# Editing a minibinder against an ArpU family regulator

The target was an ArpU family phage transcriptional regulator from Lentilactobacillus.

Target sequence: MGKTDMIELFPEVNKKETVDRVKHFFNHTIPKMERYAHQSITDIKSPTISDMPKANHVGNSAEETIYKHLYAQEVLKRTIEAIENCSNISKMIISKLYFTREKPLDWQIMKQLHYHENRYYFYKNRAFLEFADAYLLEDLHVFINSK

Starting minibinder sequence: HLTLRQRIRIRFRKLEAILAELKADAASTSDEESARAKNRFYEQILKNYRKQVAYFEKLAKDLGVSESDD

Computed backbone of the complex, before any changes:
Amino acid sequence: MGKTDMIELFPEVNKKETVDRVKHFFNHTIPKMERYAHQSITDIKSPTISDMPKANHVGNSAEETIYKHLYAQEVLKRTIEAIENCSNISKMIISKLYFTREKPLDWQIMKQLHYHENRYYFYKNRAFLEFADAYLLEDLHVFINSK
Amino acid sequence: HLTLRQRIRIRFRKLEAILAELKADAASTSDEESARAKNRFYEQILKNYRKQVAYFEKLAKDLGVSESDD
Repeated sequence: MGKTDMIELFPEVNKKETVDRVKHFFNHTIPKMERYAHQSITDIKSPTISDMPKANHVGNSAEETIYKHLYAQEVLKRTIEAIENCSNISKMIISKLYFTREKPLDWQIMKQLHYHENRYYFYKNRAFLEFADAYLLEDLHVFINSK
Repeated sequence: HLTLRQRIRIRFRKLEAILAELKADAASTSDEESARAKNRFYEQILKNYRKQVAYFEKLAKDLGVSESDD
């Protein structure tokens, strides 16, 4: 069996594509879920049932509205939980990038952390990879040999 | 320091707990429209779970399986 054993061919995470998928999740998916849930992700409590859209007639369209609301609420909840399971530096970077009223530029965050550019981008990319590991509702990883 | 198989197992135990919570919530819902929506939601998350299980079982199989203990 030589050195061609399958263990040595273990698929690796494609870090760049995984980071890009996580960025897309925060830039596009989360704002969409906030609209469906009528709730900002910065609301720290679990989504409340009392704000659920009321079904206003019989049919799939009313059920569909409730379904989208429930799904959006769960995405937001599990996103917060995934961030809480990240390291402190990863939580801080993600929060500053996506959950502030004013979205600071990368150089502003670098200044606050006292990090040089290479160190900052190392931790920024690591924060996205940590989030992909922690987020449960779908797999955000891209693997090098996945088809 | 956890092995890949151990990390996958932990991920799935957490997701299974979420599924149990969602099923219980749907079962306790008396409003018919809400109950149907919650059951659809549960089924979607279950579908996502099954997709992940299938992918990671294939990954483990390609690695020659069972060299890591659970």

Every structure and binding outcome described here was predicted by computation rather than measured.

## 1. Arg40Gln

Arg40Gln, in the binder's second helix, was predicted to weaken binding. The arginine had formed salt bridges with target Glu63 and Glu64 while resting against Tyr67. Glutamine kept the tyrosine contact but lost both bridges, suggesting that this acidic patch favored a positive charge. The starting sequence remained the working design.

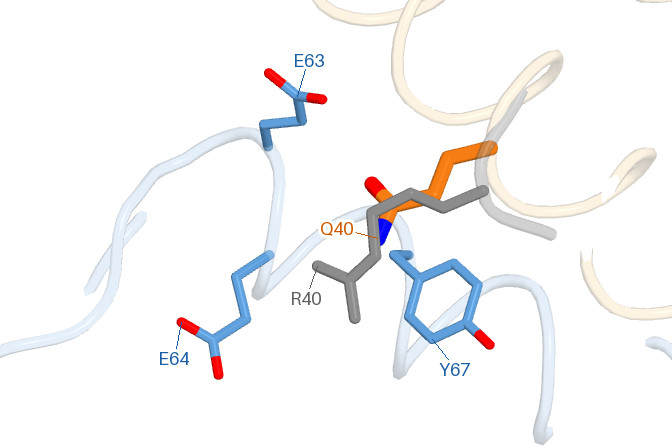
Arg40Gln, with the old side chain in gray, the new one in orange, and target Glu63, Glu64 and Tyr67 in blue. Here and below, any dashes link polar atoms that lie close in one sampled model; a bond that most other predictions lack is treated as absent in the text.

## 2. Ala37Gly

One turn earlier, Ala37Gly left predicted binding about the same and was not kept. Alanine's methyl group had sat against target Ile66 and Tyr67, which glycine only grazed. Elsewhere, binder Glu21 lost its salt bridges while binder Ile8, Glu33 and Gln44 gained packing contacts, so the changes may have offset one another.

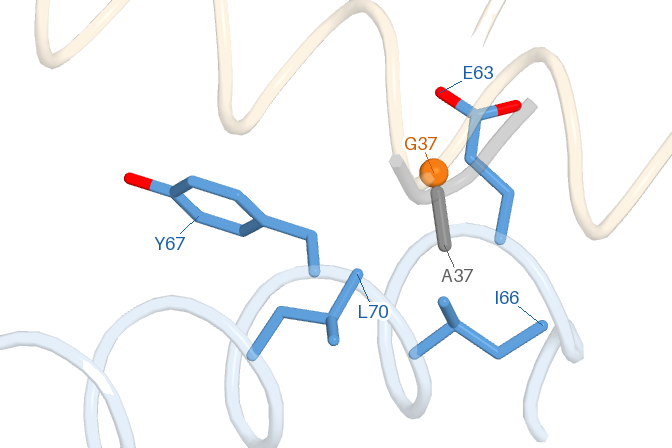
Ala37Gly beside target Glu63, Ile66, Tyr67 and Leu70.

## 3. Leu15Pro

In the first helix, Leu15Pro brought a large predicted loss and was discarded. Proline still touched target Leu136, as leucine had, but binder Arg11 lost its hydrogen bond to the backbone of target Asp133. Proline lacks the amide hydrogen that a helix relies on, so distortion of the helix was a likely cause.

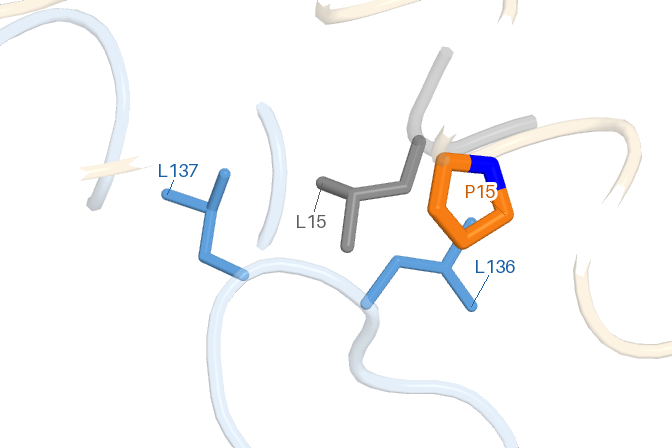
Leu15Pro with target Leu136 and Leu137.

## 4. Leu15Ile

At the same position, Leu15Ile was expected to enhance affinity, and this variant became the working design. Both side chains packed against target Leu136, and binder Glu21 lost its salt bridge to target Lys77. Isoleucine's different branching may have suited this hydrophobic spot, but the contacts did not explain the improvement.

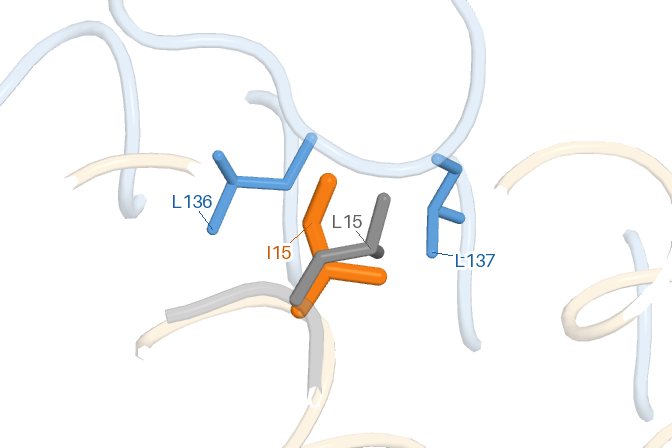
Leu15Ile with target Leu136 and Leu137.

## 5. Tyr55Lys

Tyr55Lys, in the later part of the second helix, produced a predicted gain. Tyrosine had simply leaned on target Phe143. Lysine preserved that contact, packed and formed a salt bridge with target Asp139, and donated a hydrogen bond to the backbone of target His141. Binder Ile45 and Gln52 also picked up packing contacts.

Lysine's hydrocarbon stem and charged tip seemed well matched to this mixed aromatic and acidic surface, despite the like charge of target Arg21 nearby. The edit joined Leu15Ile in the working design.

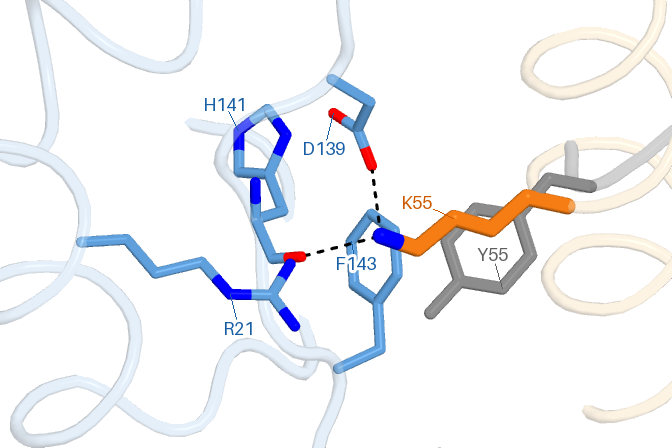
Tyr55Lys among target Arg21, Asp139, His141 and Phe143.

## 6. Gln52Lys

Gln52Lys, a turn away in the same helix, was expected to reduce affinity sharply and was dropped. Glutamine had hydrogen bonded to the backbone of target Leu136 and lain against Glu138 and Asp139. The variant could not be placed reliably on the target, so its contacts were unknown. The fit of the neutral amide may have mattered more than any attraction to the neighboring acids.

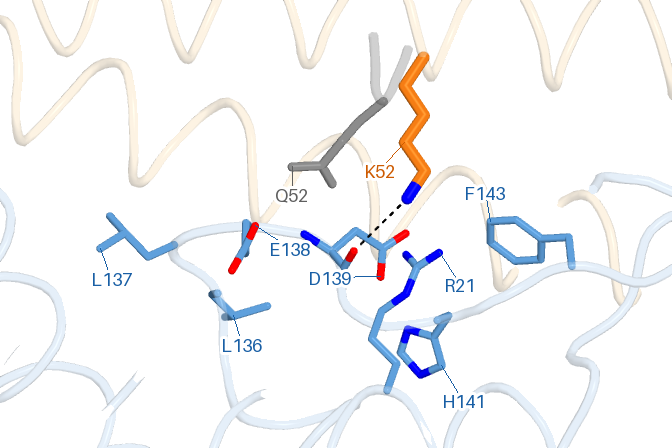
Gln52Lys with target Arg21, Leu136 through Asp139, His141 and Phe143.

## 7. Leu22Pro

The first-helix edit Leu22Pro was predicted to weaken binding greatly, leaving the working design unchanged. Leucine had made no consistent contact with the target, and the proline variant gave no dependable model of the complex. The damage probably arose within the binder, through a disrupted helix or lost internal packing.

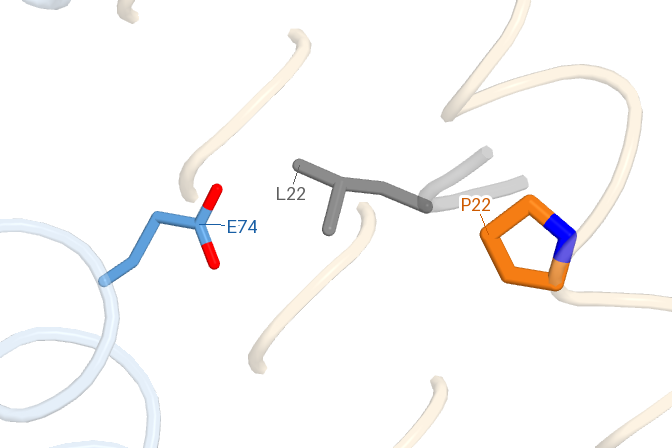
The Leu22Pro variant overlaid on the earlier design's pose, with target Glu74.

## 8. Phe41Leu

Phe41Leu, in the second helix, was expected to help and was carried forward with Leu15Ile and Tyr55Lys. Phenylalanine had contacted target Tyr67, Leu70, Tyr71 and Glu74, and leucine retained all but the glutamate. Meanwhile, binder Ile18 reached target Leu137, and binder Glu21 recovered its salt bridge with target Lys77. A smaller hydrophobic side chain may have let both helices settle more comfortably against the target.

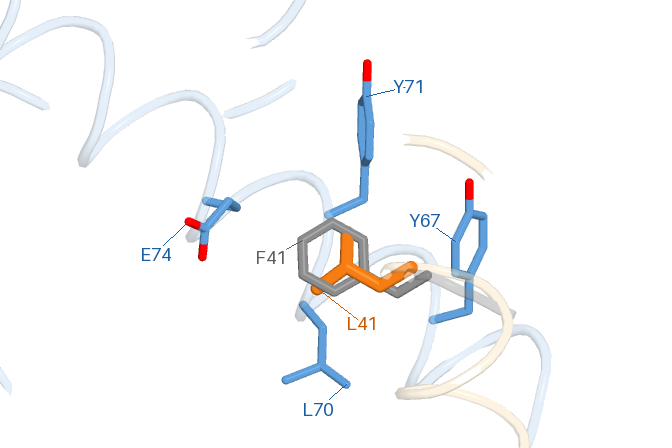
Phe41Leu against target Tyr67, Leu70, Tyr71 and Glu74.

## 9. Lys38Val

Predicted affinity hardly moved with Lys38Val, and the edit was set aside. This second-helix position traded lysine's contact with target Leu70 for valine's contact with target Met52, plausibly an even exchange of nonpolar packing. The bridge from binder Glu21 to target Lys77 disappeared without an evident cost.

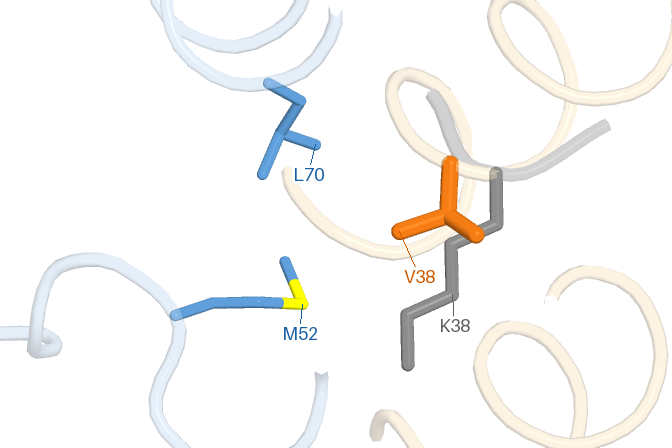
Lys38Val with target Met52 and Leu70.

## 10. Glu33Lys

Glu33Lys reversed a charge early in the second helix and was expected neither to help nor to hurt. Glutamate had only skimmed target Ala62, Glu63 and Ile66. Lysine extended those faint contacts to target His57, Val58 and Gly59 but formed no salt bridge, so the position seemed too peripheral for charge to matter. The working design kept its glutamate.

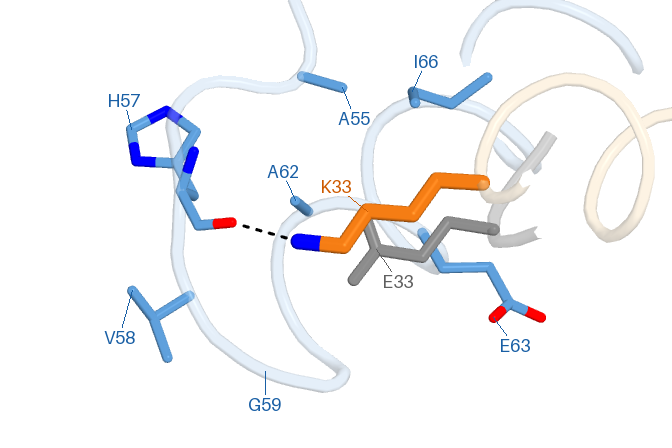
Glu33Lys near target Ala55, His57, Val58, Gly59, Ala62, Glu63 and Ile66.

## 11. Ala37Val

Ala37Val gave no clear predicted gain or loss and was not adopted. Valine retained alanine's contacts with target Ile66 and Tyr67 and added Met52 and Glu63. However, its second-helix neighbors Arg36 and Leu41 lost their packing against target Glu63 and Tyr67, respectively. The extra bulk appeared to redistribute contacts without improving the overall fit.

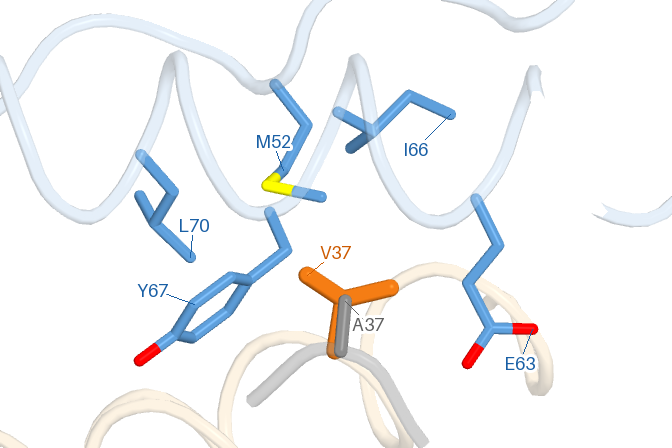
Ala37Val with target Met52, Glu63, Ile66, Tyr67 and Leu70.

## 12. His1Ser

At the binder's amino terminus, His1Ser made little difference to predicted binding and was left out. Histidine had no lasting partner on the target, and serine merely brushed target Glu8. This residue lay outside the helices and was probably too mobile to contribute much.

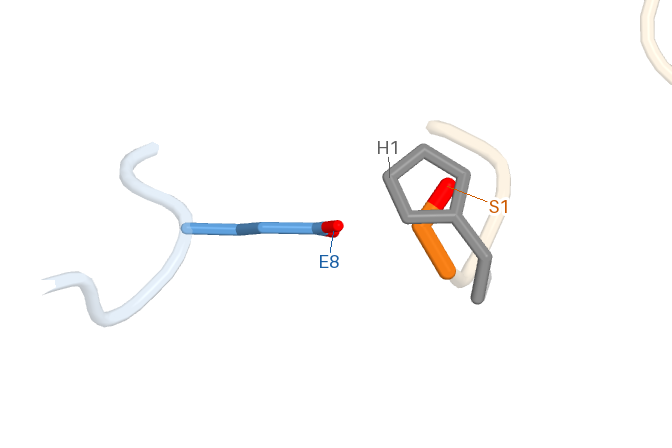
His1Ser near target Glu8.

## 13. Phe56Tyr

With Phe56Tyr, in the second helix, affinity was expected to stay about level. Both rings packed against target Phe10, Asp139 and Phe143. Tyrosine added hydrogen bonds to target Asp139 and His141, and binder Arg11 gained a salt bridge to that same aspartate. These bonds may only have repaid the cost of removing polar groups from water. The working design retained phenylalanine.

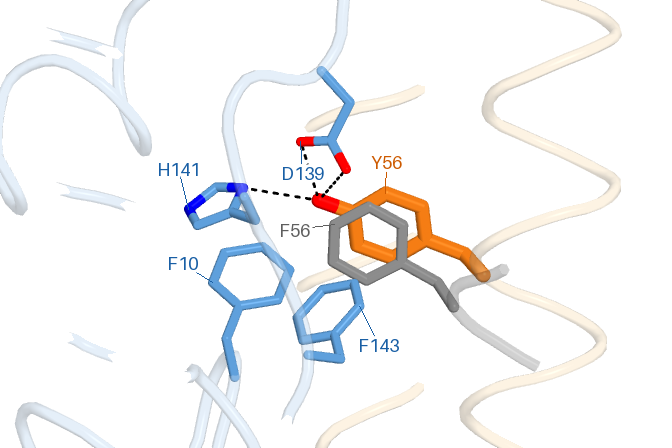
Phe56Tyr among target Phe10, Asp139, His141 and Phe143.

## 14. Ala37Ser

Ala37Ser was predicted neither to strengthen nor to weaken binding, so alanine stayed. The more polar serine held on to target Ile66 but not Tyr67. Among other shifts along the second helix, binder Arg40 lost its bridge to target Glu63 while keeping the one to Glu64. With glycine, valine and serine all tolerated, position 37 appeared undemanding among fairly small residues.

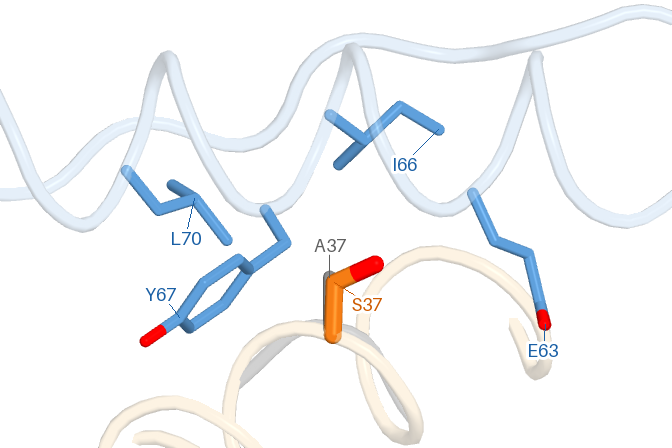
Ala37Ser, with the old binder overlaid on the new pose beside target Glu63, Ile66, Tyr67 and Leu70.

## 15. Arg7Lys

Arg7Lys preserved a positive charge in the first helix and was essentially neutral for predicted affinity. Arginine had hydrogen bonded to the backbone of target Glu8 and Leu9. Lysine kept the Glu8 bond and the packing against target Phe10, lost the Leu9 bond, and formed a salt bridge with target Asp133. One polar interaction seemingly replaced another, and the edit was not retained.

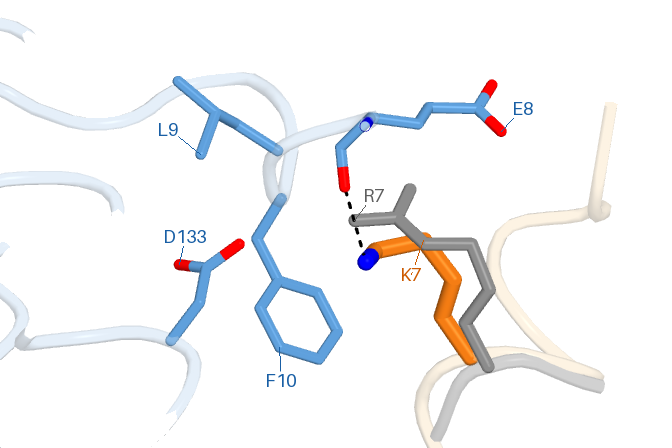
Arg7Lys with target Glu8, Leu9, Phe10 and Asp133.

## 16. Ser34Val

No appreciable change in binding was predicted for Ser34Val, early in the second helix, and serine remained. Either side chain made only glancing contact with target Ile66, so valine's added hydrophobic surface probably had little to bury itself against.

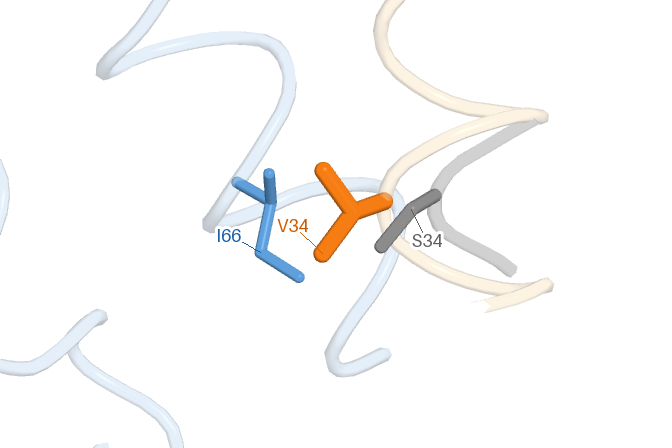
Ser34Val beside target Ile66.

## What the target favored

The best design combined Leu15Ile/Phe41Leu/Tyr55Lys, a large predicted gain over the start, and its interface was modelled with confidence.

Final sequence: HLTLRQRIRIRFRKIEAILAELKADAASTSDEESARAKNRLYEQILKNYRKQVAKFEKLAKDLGVSESDD

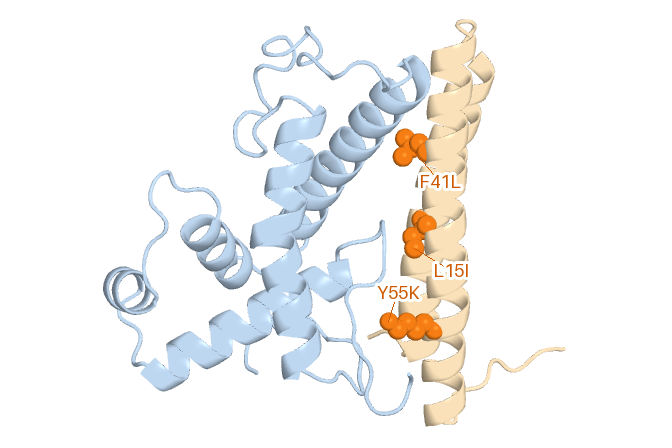
The final complex, with the target in pale blue, the binder in pale orange, and the Leu15Ile/Phe41Leu/Tyr55Lys side chains as orange spheres.

The predictions favored aliphatic side chains over two hydrophobic patches. Binder Ile15, Ile18 and Ile45 covered target Leu136 and Leu137, while binder Leu41 met target Tyr67, Leu70 and Tyr71. Isoleucine was preferred to leucine at position 15, and leucine to phenylalanine at 41. At binder position 56, either phenylalanine or tyrosine suited target Phe10 and Phe143.

Around this packing, the models favored well-placed polar groups: binder Arg40 facing target Glu63 and Glu64, binder Lys55 reaching target Asp139 and the His141 backbone, and binder Gln52 bonding to the backbone of target Leu136. Binder Arg11 and Asn48 also held the target backbone in that region, although neither was varied.

The changes to avoid, by these predictions, were proline at helical positions 15 and 22, loss of the positive charge at 40, and lysine at 52. Binder positions 1, 7, 33, 34, 37 and 38 tolerated the edits tried without benefiting from them, and extra contacts alone did not guarantee stronger predicted binding.